User: The target is the flavodoxin family protein BilS, from Erysipelotrichaceae.

Target sequence: MKYAIIYSSQTGNTALLAHHIQCYFKNDECVYYGPITNECIKADIIFIGFWTDKGTCDGPLSEFLKMLQSEKIFLFGTAGFGGSPQYFQTIINNIKSFINPSNQIVGTYMCQGKMPMSIRERYVQLAIENPHKFLPLIENFDEAFSHPDSNDFQKLTDILSTLPNHM

Starting minibinder: NPLADLVKYYYEKGDYDGIDSFLKALSKEPDGEEKFDKIIDYLSDNHPEVSKYIHKNSTAYFFLDGPHY

Folding the sequences together gives this model.
């Protein structure tokens, strides 16, 4: 199988998932690994990695996704906030809206990812005046801090194992 | 709080897309953050399961630093 990994990563969370995918396919031909590129990529599957920005992917990645035609795409990404299957599916659906129907989405995966400590510090200050709004966000920050973790990587492996061998 | 009652109604019906669409639209209003703060205060005191849902499943619209890495 020939594959490519194209990802955008703000703080390294998505890059960890990208590295895990490359390690899983170590016996396959990786024809590209890295950021968004204008180069023509010929691959059986394109793995597209995103970080979550306001419920969707970043702008440069959304523009790249709009240009893809007749590809097999696997979407993977991270979010620091939320962590529920419903929230992850909402993000995935928003990202799918950029993808032309000529493409086939062969799989998707999301997990939590740690956020910068500056965000926790800000939530602590804001929780002084608005605890109902911000105390739960501190709890979410603390939950996400260890992610991506080994369980997240195992779940990704389980999903990758379901992909057809002839892809 | 009539807006909180609307959000609770969507939650009880399992209309999670309705909650997201409502909060998105609210975030575009000039006083949207003030209205959201009142909604979340009311739900936290009266219907904590709905407030917890919002914190887990909604949304960059009203929390500082929409990026969630």
């Amino acid at each position: 199988m020939k594959y490519a990994i194209i990802y955008s990563s703000q703080t390294g969370n998505t890059a960890l998932l990208a590295h895990h995918i490359q390690c899983y396919f170590k016996n396959d031909e990786c024809v590209y690994y890295g950021p968004i590129t204008n180069e023509c990529i010929k691959a059986d599957i394109i793995f597209i990695g995103f970080w979550t920005d306001k419920g969707t992917c970043d702008g440069p990645l959304s523009e790249f996704l709009k240009m893809l035609q007749s590809e097999k795409i696997f979407l993977f990404g991270t979010a620091g906030f939320g962590g529920s299957p419903q929230y992850f599916q909402t993000i995935i659906n928003n990202i799918k809206s950029f993808i032309n129907p000529s493409n086939q989405i062969v799989g998707t995966y999301m997990c939590q990812g740690k956020m910068p400590m500056s965000i926790r510090e800000r939530y602590v200050q804001l929780a002084i005046e608005n605890p109902h709004k911000f105390l739960p966000l501190i709890e979410n920050f603390d939950e996400a801090f260890s992610h991506p973790d080994s369980n997240d990587f195992q779940k990704l492996t389980d999903i990758l194992s379901t992909l057809p061998n002839h892809m | 709080n009539p807006l909180a009652d609307l959000v609770k109604y969507y939650y009880e019906k399992g209309d999670y897309d309705g909650i997201d669409s409502f909060l998105k639209a609210l975030s575009k209003e000039p006083d949207g953050e003030e209205k959201f703060d009142k909604i979340i205060d009311y739900l936290s005191d009266n219907h904590p399961e709905v407030s917890k849902y919002i914190h887990k499943n909604s949304t960059a619209y009203f929390f500082l630093d929409g990026p969630h890495y």

Expert: All structures here are modeled, so every binding effect is a prediction rather than a measurement.

User: Would swapping the starting sequence for the H55I+K56N+H68Y design improve predicted binding?

Expert: No, a large setback, with no reliable placement on the target. In the starting design, H55 hydrogen-bonds to the backbone of target K133, and K56 forms a salt bridge with target E143. Isoleucine and asparagine cannot reproduce those respective interactions, which may explain it.

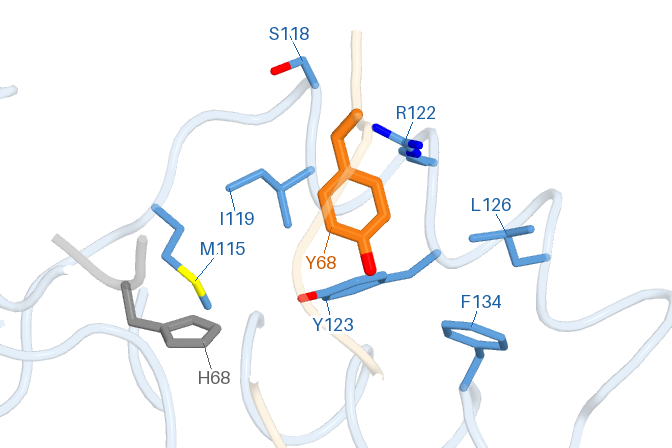
H68Y near target M115 and R122, with the old side chain gray, the new one orange and target residues blue. The close-ups each come from a single predicted structure, whose polar contacts are dashed; the text goes by what most predictions agree on, which may be fewer bonds.

User: What consequence does N57M+S58Q+Y69F have for modeled binding?

Expert: It becomes much weaker, and the pose is uncertain. The parent's N57 hydrogen-bonds to target S84, S58 grazes target F81, and Y69 rests on target M115. No single mutation can be blamed.

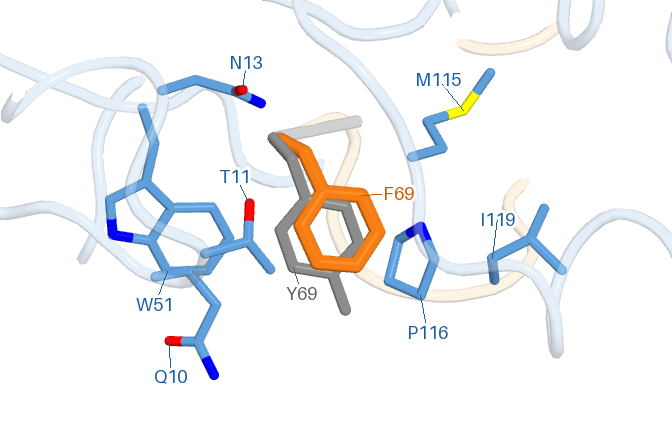
Y69F beside target W51, M115 and P116.

User: Is the N57M+S58G+Y61E design predicted to bind more strongly or more weakly?

Expert: More strongly, and it becomes the parent sequence. M57 trades the bond to target S84 for packing on target Y87. Where Y61 had no stable contact, E61 lies against target F81 and Y123, hydrogen-bonding to the latter. G58 makes only glancing contact. The binder shifts: helix 3 leaves target H132, while helix 2 gains target Q86, T90 and N93.

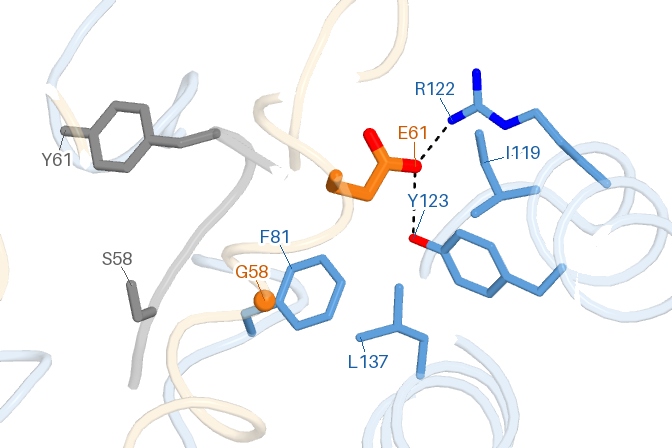
Y61E and S58G near target F81, Y123 and L137.

User: Does K56H+P67R+H68D confer improved recognition in the model?

Expert: No, recognition worsens sharply. H56 packs around target G82, R67 reaches target W51, and D68 bonds to target T52, G80, F81 and Y87. However, K56's backbone bond to target G82 goes, as does E61's packing on target F81. New contacts alone do not guarantee a better design.

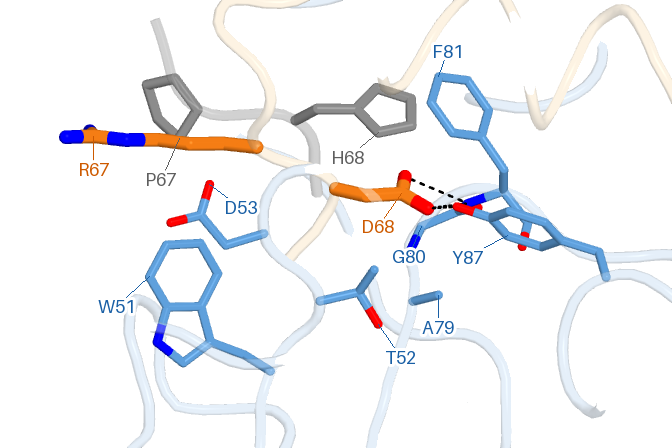
H68D and P67R among target W51, T52, G80 and F81.

User: Is predicted binding preserved, improved or reduced following D20E+D37Q?

Expert: Greatly reduced, with no dependable pose. Glutamine cannot keep D37's salt bridge to target K133, and the longer glutamate may not fit where D20 hydrogen-bonds to target N94.

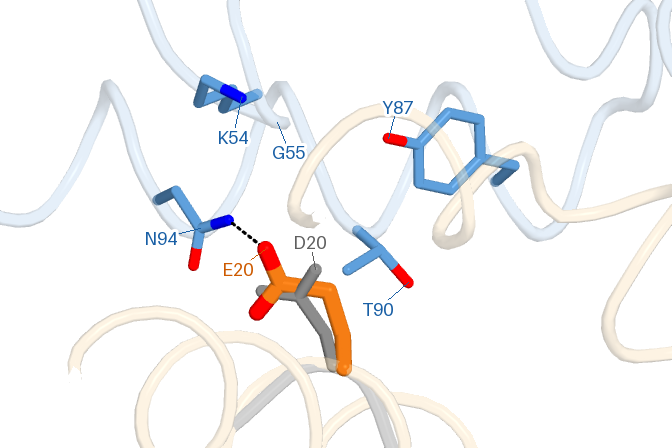
D20E near target T90 and N94.

User: Would replacing the parent sequence with D17S+A60Q be a modeled improvement?

Expert: No, a major setback, leaving the placement unresolved. Serine may be too short to keep D17's hydrogen bonds to target T90 and N93. A60, which touches target K133, changes too, so the cause is not isolated.

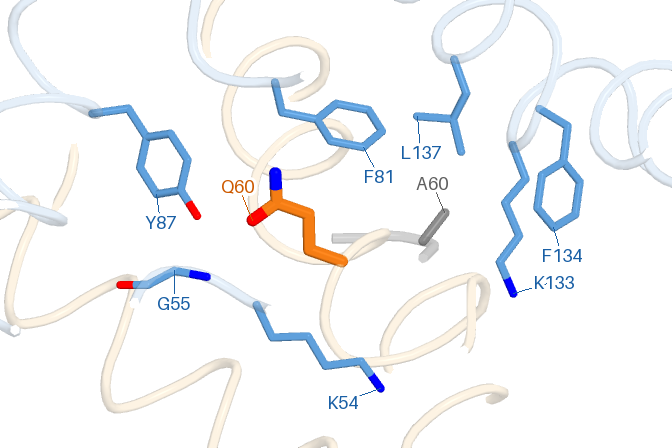
A60Q near target K133, F134 and L137.

User: What is D20F+F62I expected to do to binding?

Expert: It is essentially unchanged, and the parent stays. F20 gives up the hydrogen bond to target N94 but packs on target G55, Y87 and T90. I62 only brushes target K54, which F62 packed against and bonded to through its backbone. Gains and losses may cancel.

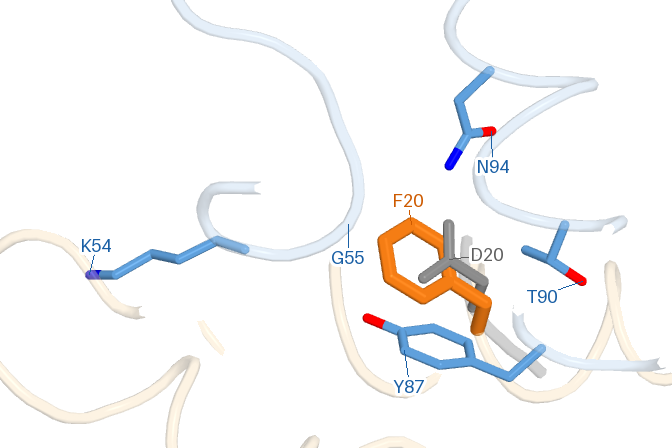
D20F beside target G55, Y87 and T90.

User: Pick the word for the predicted binding of D20E+E33I+Y69F: stronger or weaker?

Expert: Weaker. E20 loses the bond to target N94, and I33 loses the salt bridge to target K133. Y69 nestled among target Q10, T11, W51, M115, P116 and I119, but here F69 keeps only W51.

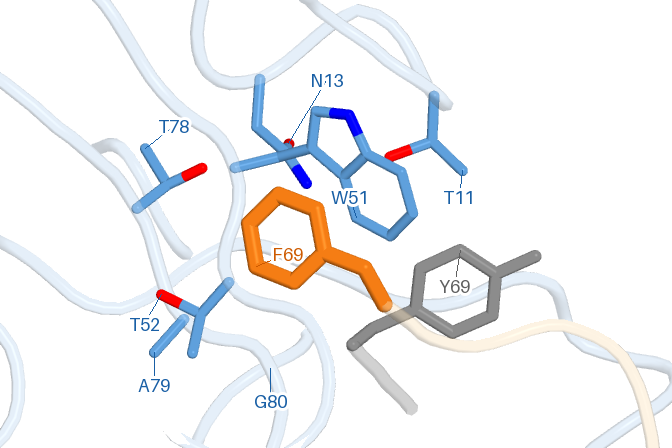
Y69F near target T11, W51 and G80.

User: Does Y16L+K24H+G58L improve modeled recognition?

Expert: No, recognition worsens. L58 finds packing on target G55, Y87, T90 and I91, but the binder shifts and helix 2 loosens. L16 scarcely reaches target Q86, H24 loses the bond to the backbone of target K54, and D17 loses its bonds to target T90 and N93.

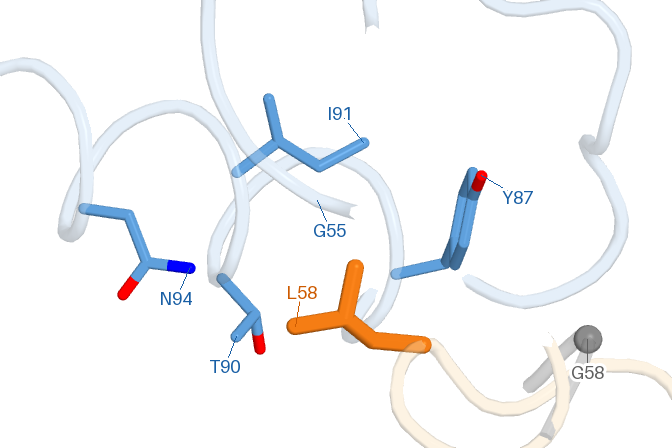
G58L among target G55, Y87, T90 and I91.

User: After Y53G+E61Y+G66R, is expected binding preserved, improved or reduced?

Expert: Heavily reduced, without a trustworthy pose. Glycine removes the Y53 ring that lies on target Q86 and Y87 and may destabilize helix 4. Position 61 also loses the acid that bonds to target Y123, while G66 had no stable contact to lose.

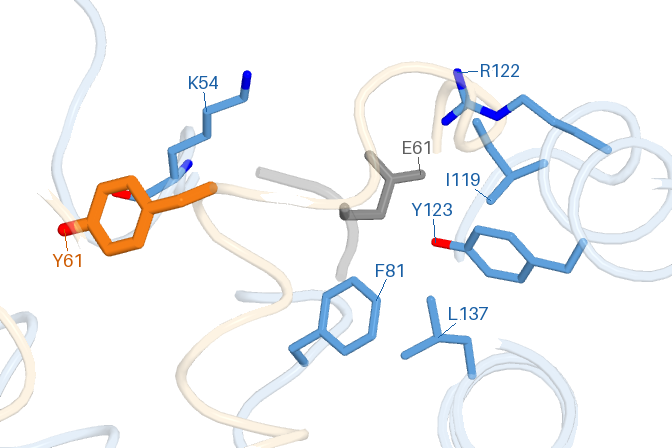
E61Y near target F81 and Y123.

User: Would switching to E61D+Y69F improve predicted binding?

Expert: Yes, an improvement, and this becomes the parent sequence. The shorter D61 still packs on target F81 and Y123 and bonds to Y123. F69 keeps most of the tyrosine's packing and its backbone bond to target G80. With so little changed, the contacts do not explain the gain.

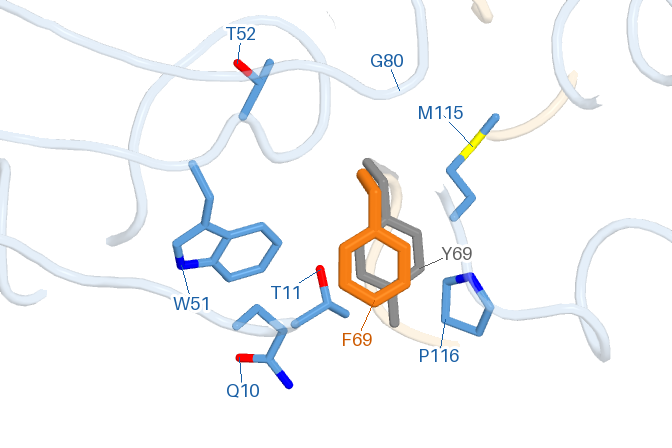
Y69F among target Q10, T11, W51 and M115.

User: How does F36Y+H55N+A60Q affect binding in the model?

Expert: Binding becomes stronger, and all three mutations are carried forward. Y36 loses touch with target K133, and N55 keeps target P136 but drops a bond to the backbone of target H132. Q60 reaches farther than alanine, bonding to the backbone of target K133 and packing on target L137. That plausibly drives the gain, although A60Q also appeared in a much weaker design alongside D17S.

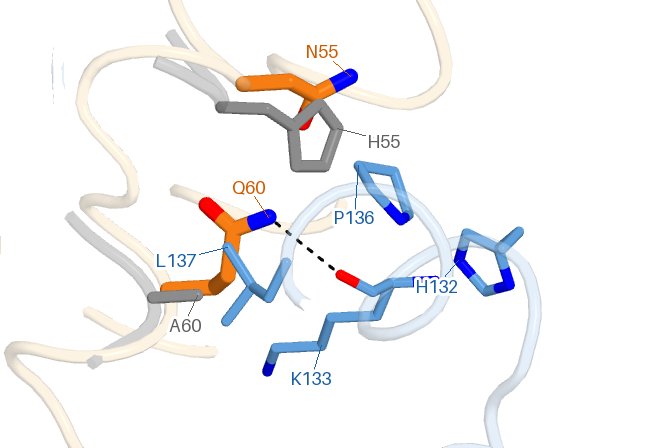
H55N and A60Q near target K133, P136 and L137.

User: Stronger or weaker: what is the prediction for D37S+Q60R+F62Q?

Expert: Far weaker, and no pose is convincing. Serine removes D37's salt bridge to target K133, while R60 would put a positive charge beside that lysine. The F62 ring on target K54 is also gone.

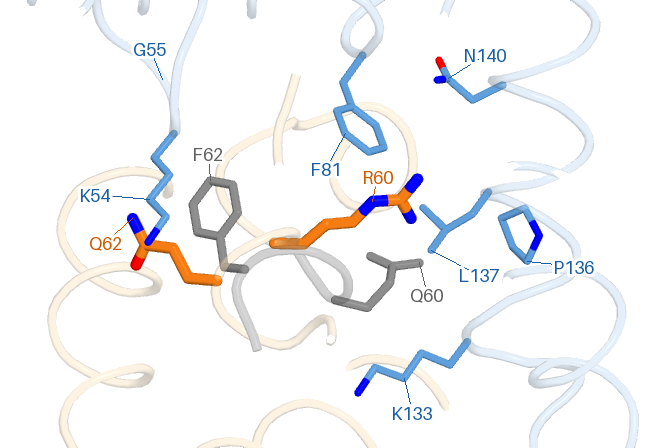
Q60R and F62Q near target K54, K133 and L137.

User: Is D20M+F62L+L64T expected to improve recognition?

Expert: No, recognition worsens greatly. The binder moves: M20 leaves target T90 and N94 for Y87, L62 only skims target K54, and T64 abandons target R122 and L126 for K54, F81 and Y123. D17 again loses its hydrogen bonds.

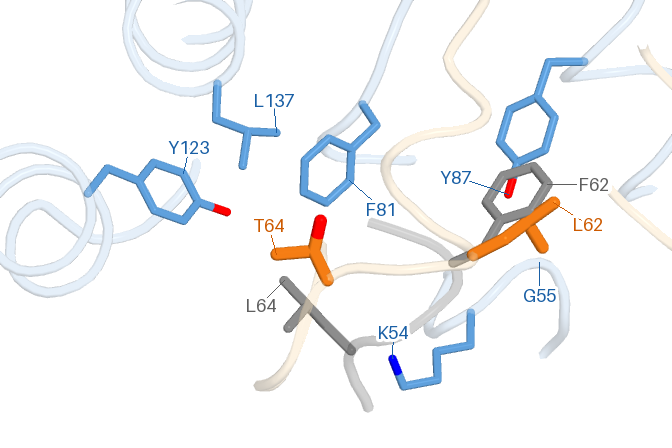
L64T and F62L near target K54, F81 and Y123.

User: Does M57N+D65P preserve, improve or reduce modeled binding?

Expert: It reduces it considerably. N57 returns to target S84 in place of packing on Y87. Proline, lacking an amide hydrogen, loses D65's backbone bond to target R122. The pose shifts, Y16 and D17 lose their contacts, and D61 approaches the like charge of target D53.

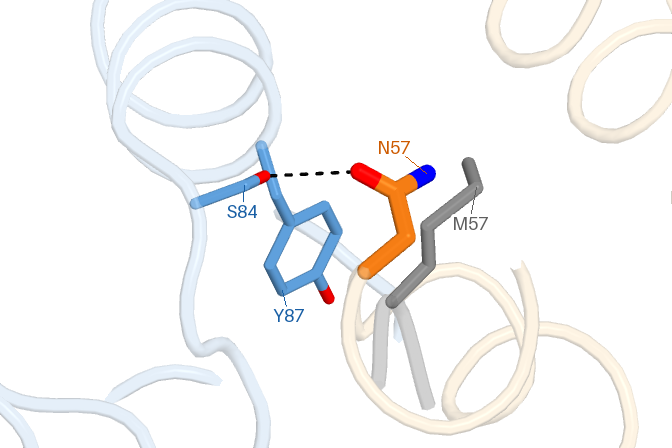
M57N beside target S84 and Y87.

User: Would K24E+Y53E+L64W be a predicted improvement on the parent sequence?

Expert: No, a large setback with an uncertain pose. Glutamate cannot donate K24's hydrogen bonds to the backbone of target K54 and G55, or mimic Y53's ring on target Y87. Tryptophan may also be too bulky where L64 meets target R122 and L126.

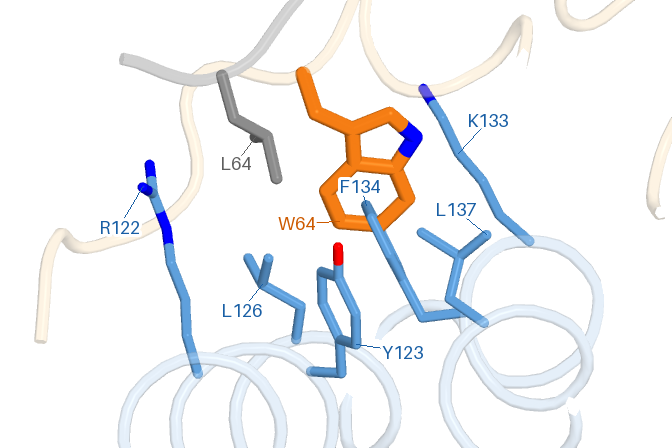
L64W near target R122, Y123 and L126.

User: What is the computed consequence of D17W+E33Q+D61P?

Expert: Binding becomes much weaker, with no reliable placement. All three acids go, along with their partners in the parent: target T90 and N93 for D17, K133 for E33, and Y123 for D61. Proline could also distort helix 5.

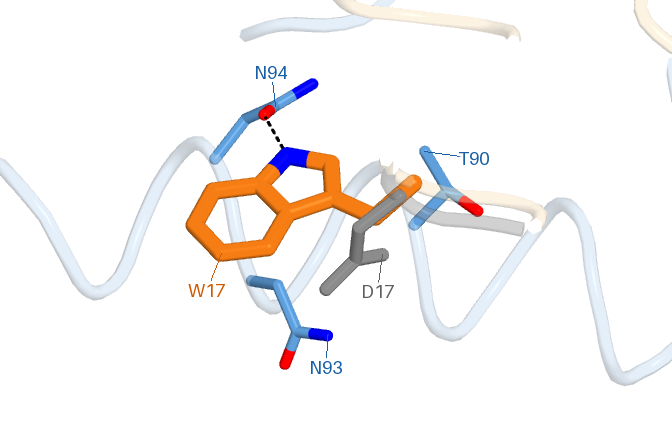
D17W near target T90, N93 and N94.

User: Should we expect stronger or weaker binding from E33Q+N55Q+D61V?

Expert: Much weaker, again without a settled pose. Q33 lacks the charge that pairs with target K133, and valine's side chain cannot hydrogen-bond to target Y123. The effect of lengthening N55 beside target P136 cannot be separated out.

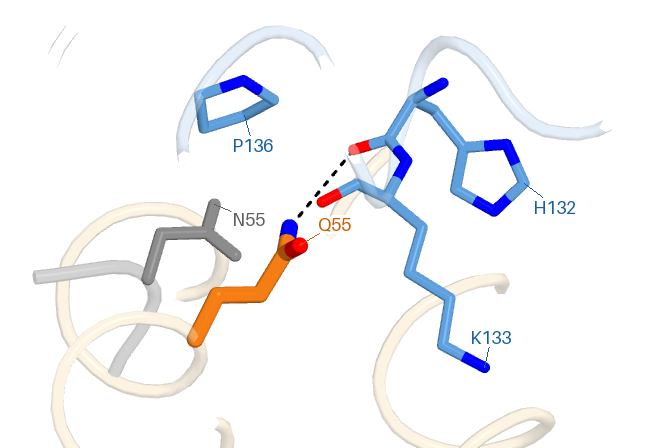
N55Q near target H132, K133 and P136.

User: Does D37E+D41S+F69Y confer better predicted recognition?

Expert: No, recognition is far worse. E37 keeps the salt bridge to target K133 but loses the packing, and S41 loses a faint contact with target H132. Y69 matches the phenylalanine's contacts and adds a backbone bond to target F81. These small differences do not explain so large a drop.

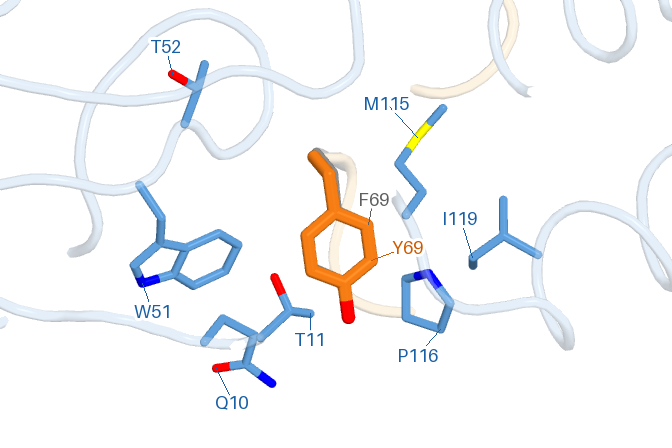
F69Y among target W51, M115, P116 and I119.

User: Which design is best overall?

Expert: The one combining F36Y+H55N+M57, G58, Q60, D61 and F69, which relative to the start is F36Y+H55N+N57M+S58G+A60Q+Y61D+Y69F. It is predicted to bind far better than the starting design, with a confidently modeled interface.

Final sequence: NPLADLVKYYYEKGDYDGIDSFLKALSKEPDGEEKYDKIIDYLSDNHPEVSKYINKMGTQDFFLDGPHF

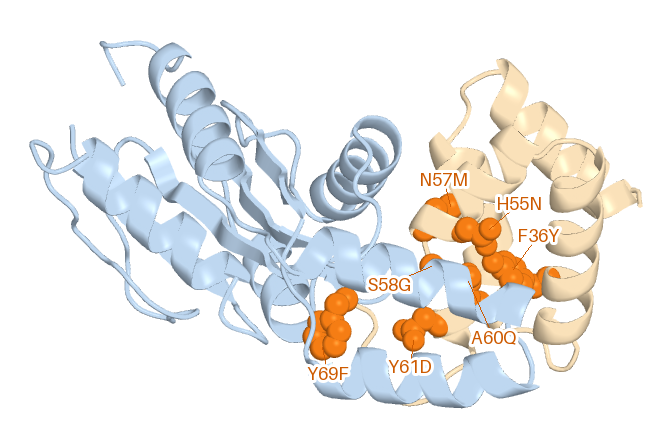
The final complex, with the target pale blue, the binder pale orange and side chains that differ from the start as orange spheres.

User: What does this target want from a binder?

Expert: The predictions favor acids at binder positions 33 and 37, paired with target K133, and Q60 bonding to that lysine's backbone. They favor an acid at 61 against target F81 and Y123, and on helix 2, D17 for target T90 and N93 and K24 for the backbone of target K54 and G55. Packing comes from Y53 and M57 on target Y87, F62 on target K54, L64 on target R122 and L126, and an aromatic ring at 69 beside target W51 and M115. Position 20 appears to tolerate phenylalanine as well as aspartate.

They disfavor removing the acids at 17, 33, 37 and 61, placing a positive charge beside target K133, putting proline at 61 or 65, and gaining packing at the expense of helix 2's contacts. Because every design changes several residues, these preferences are inferences.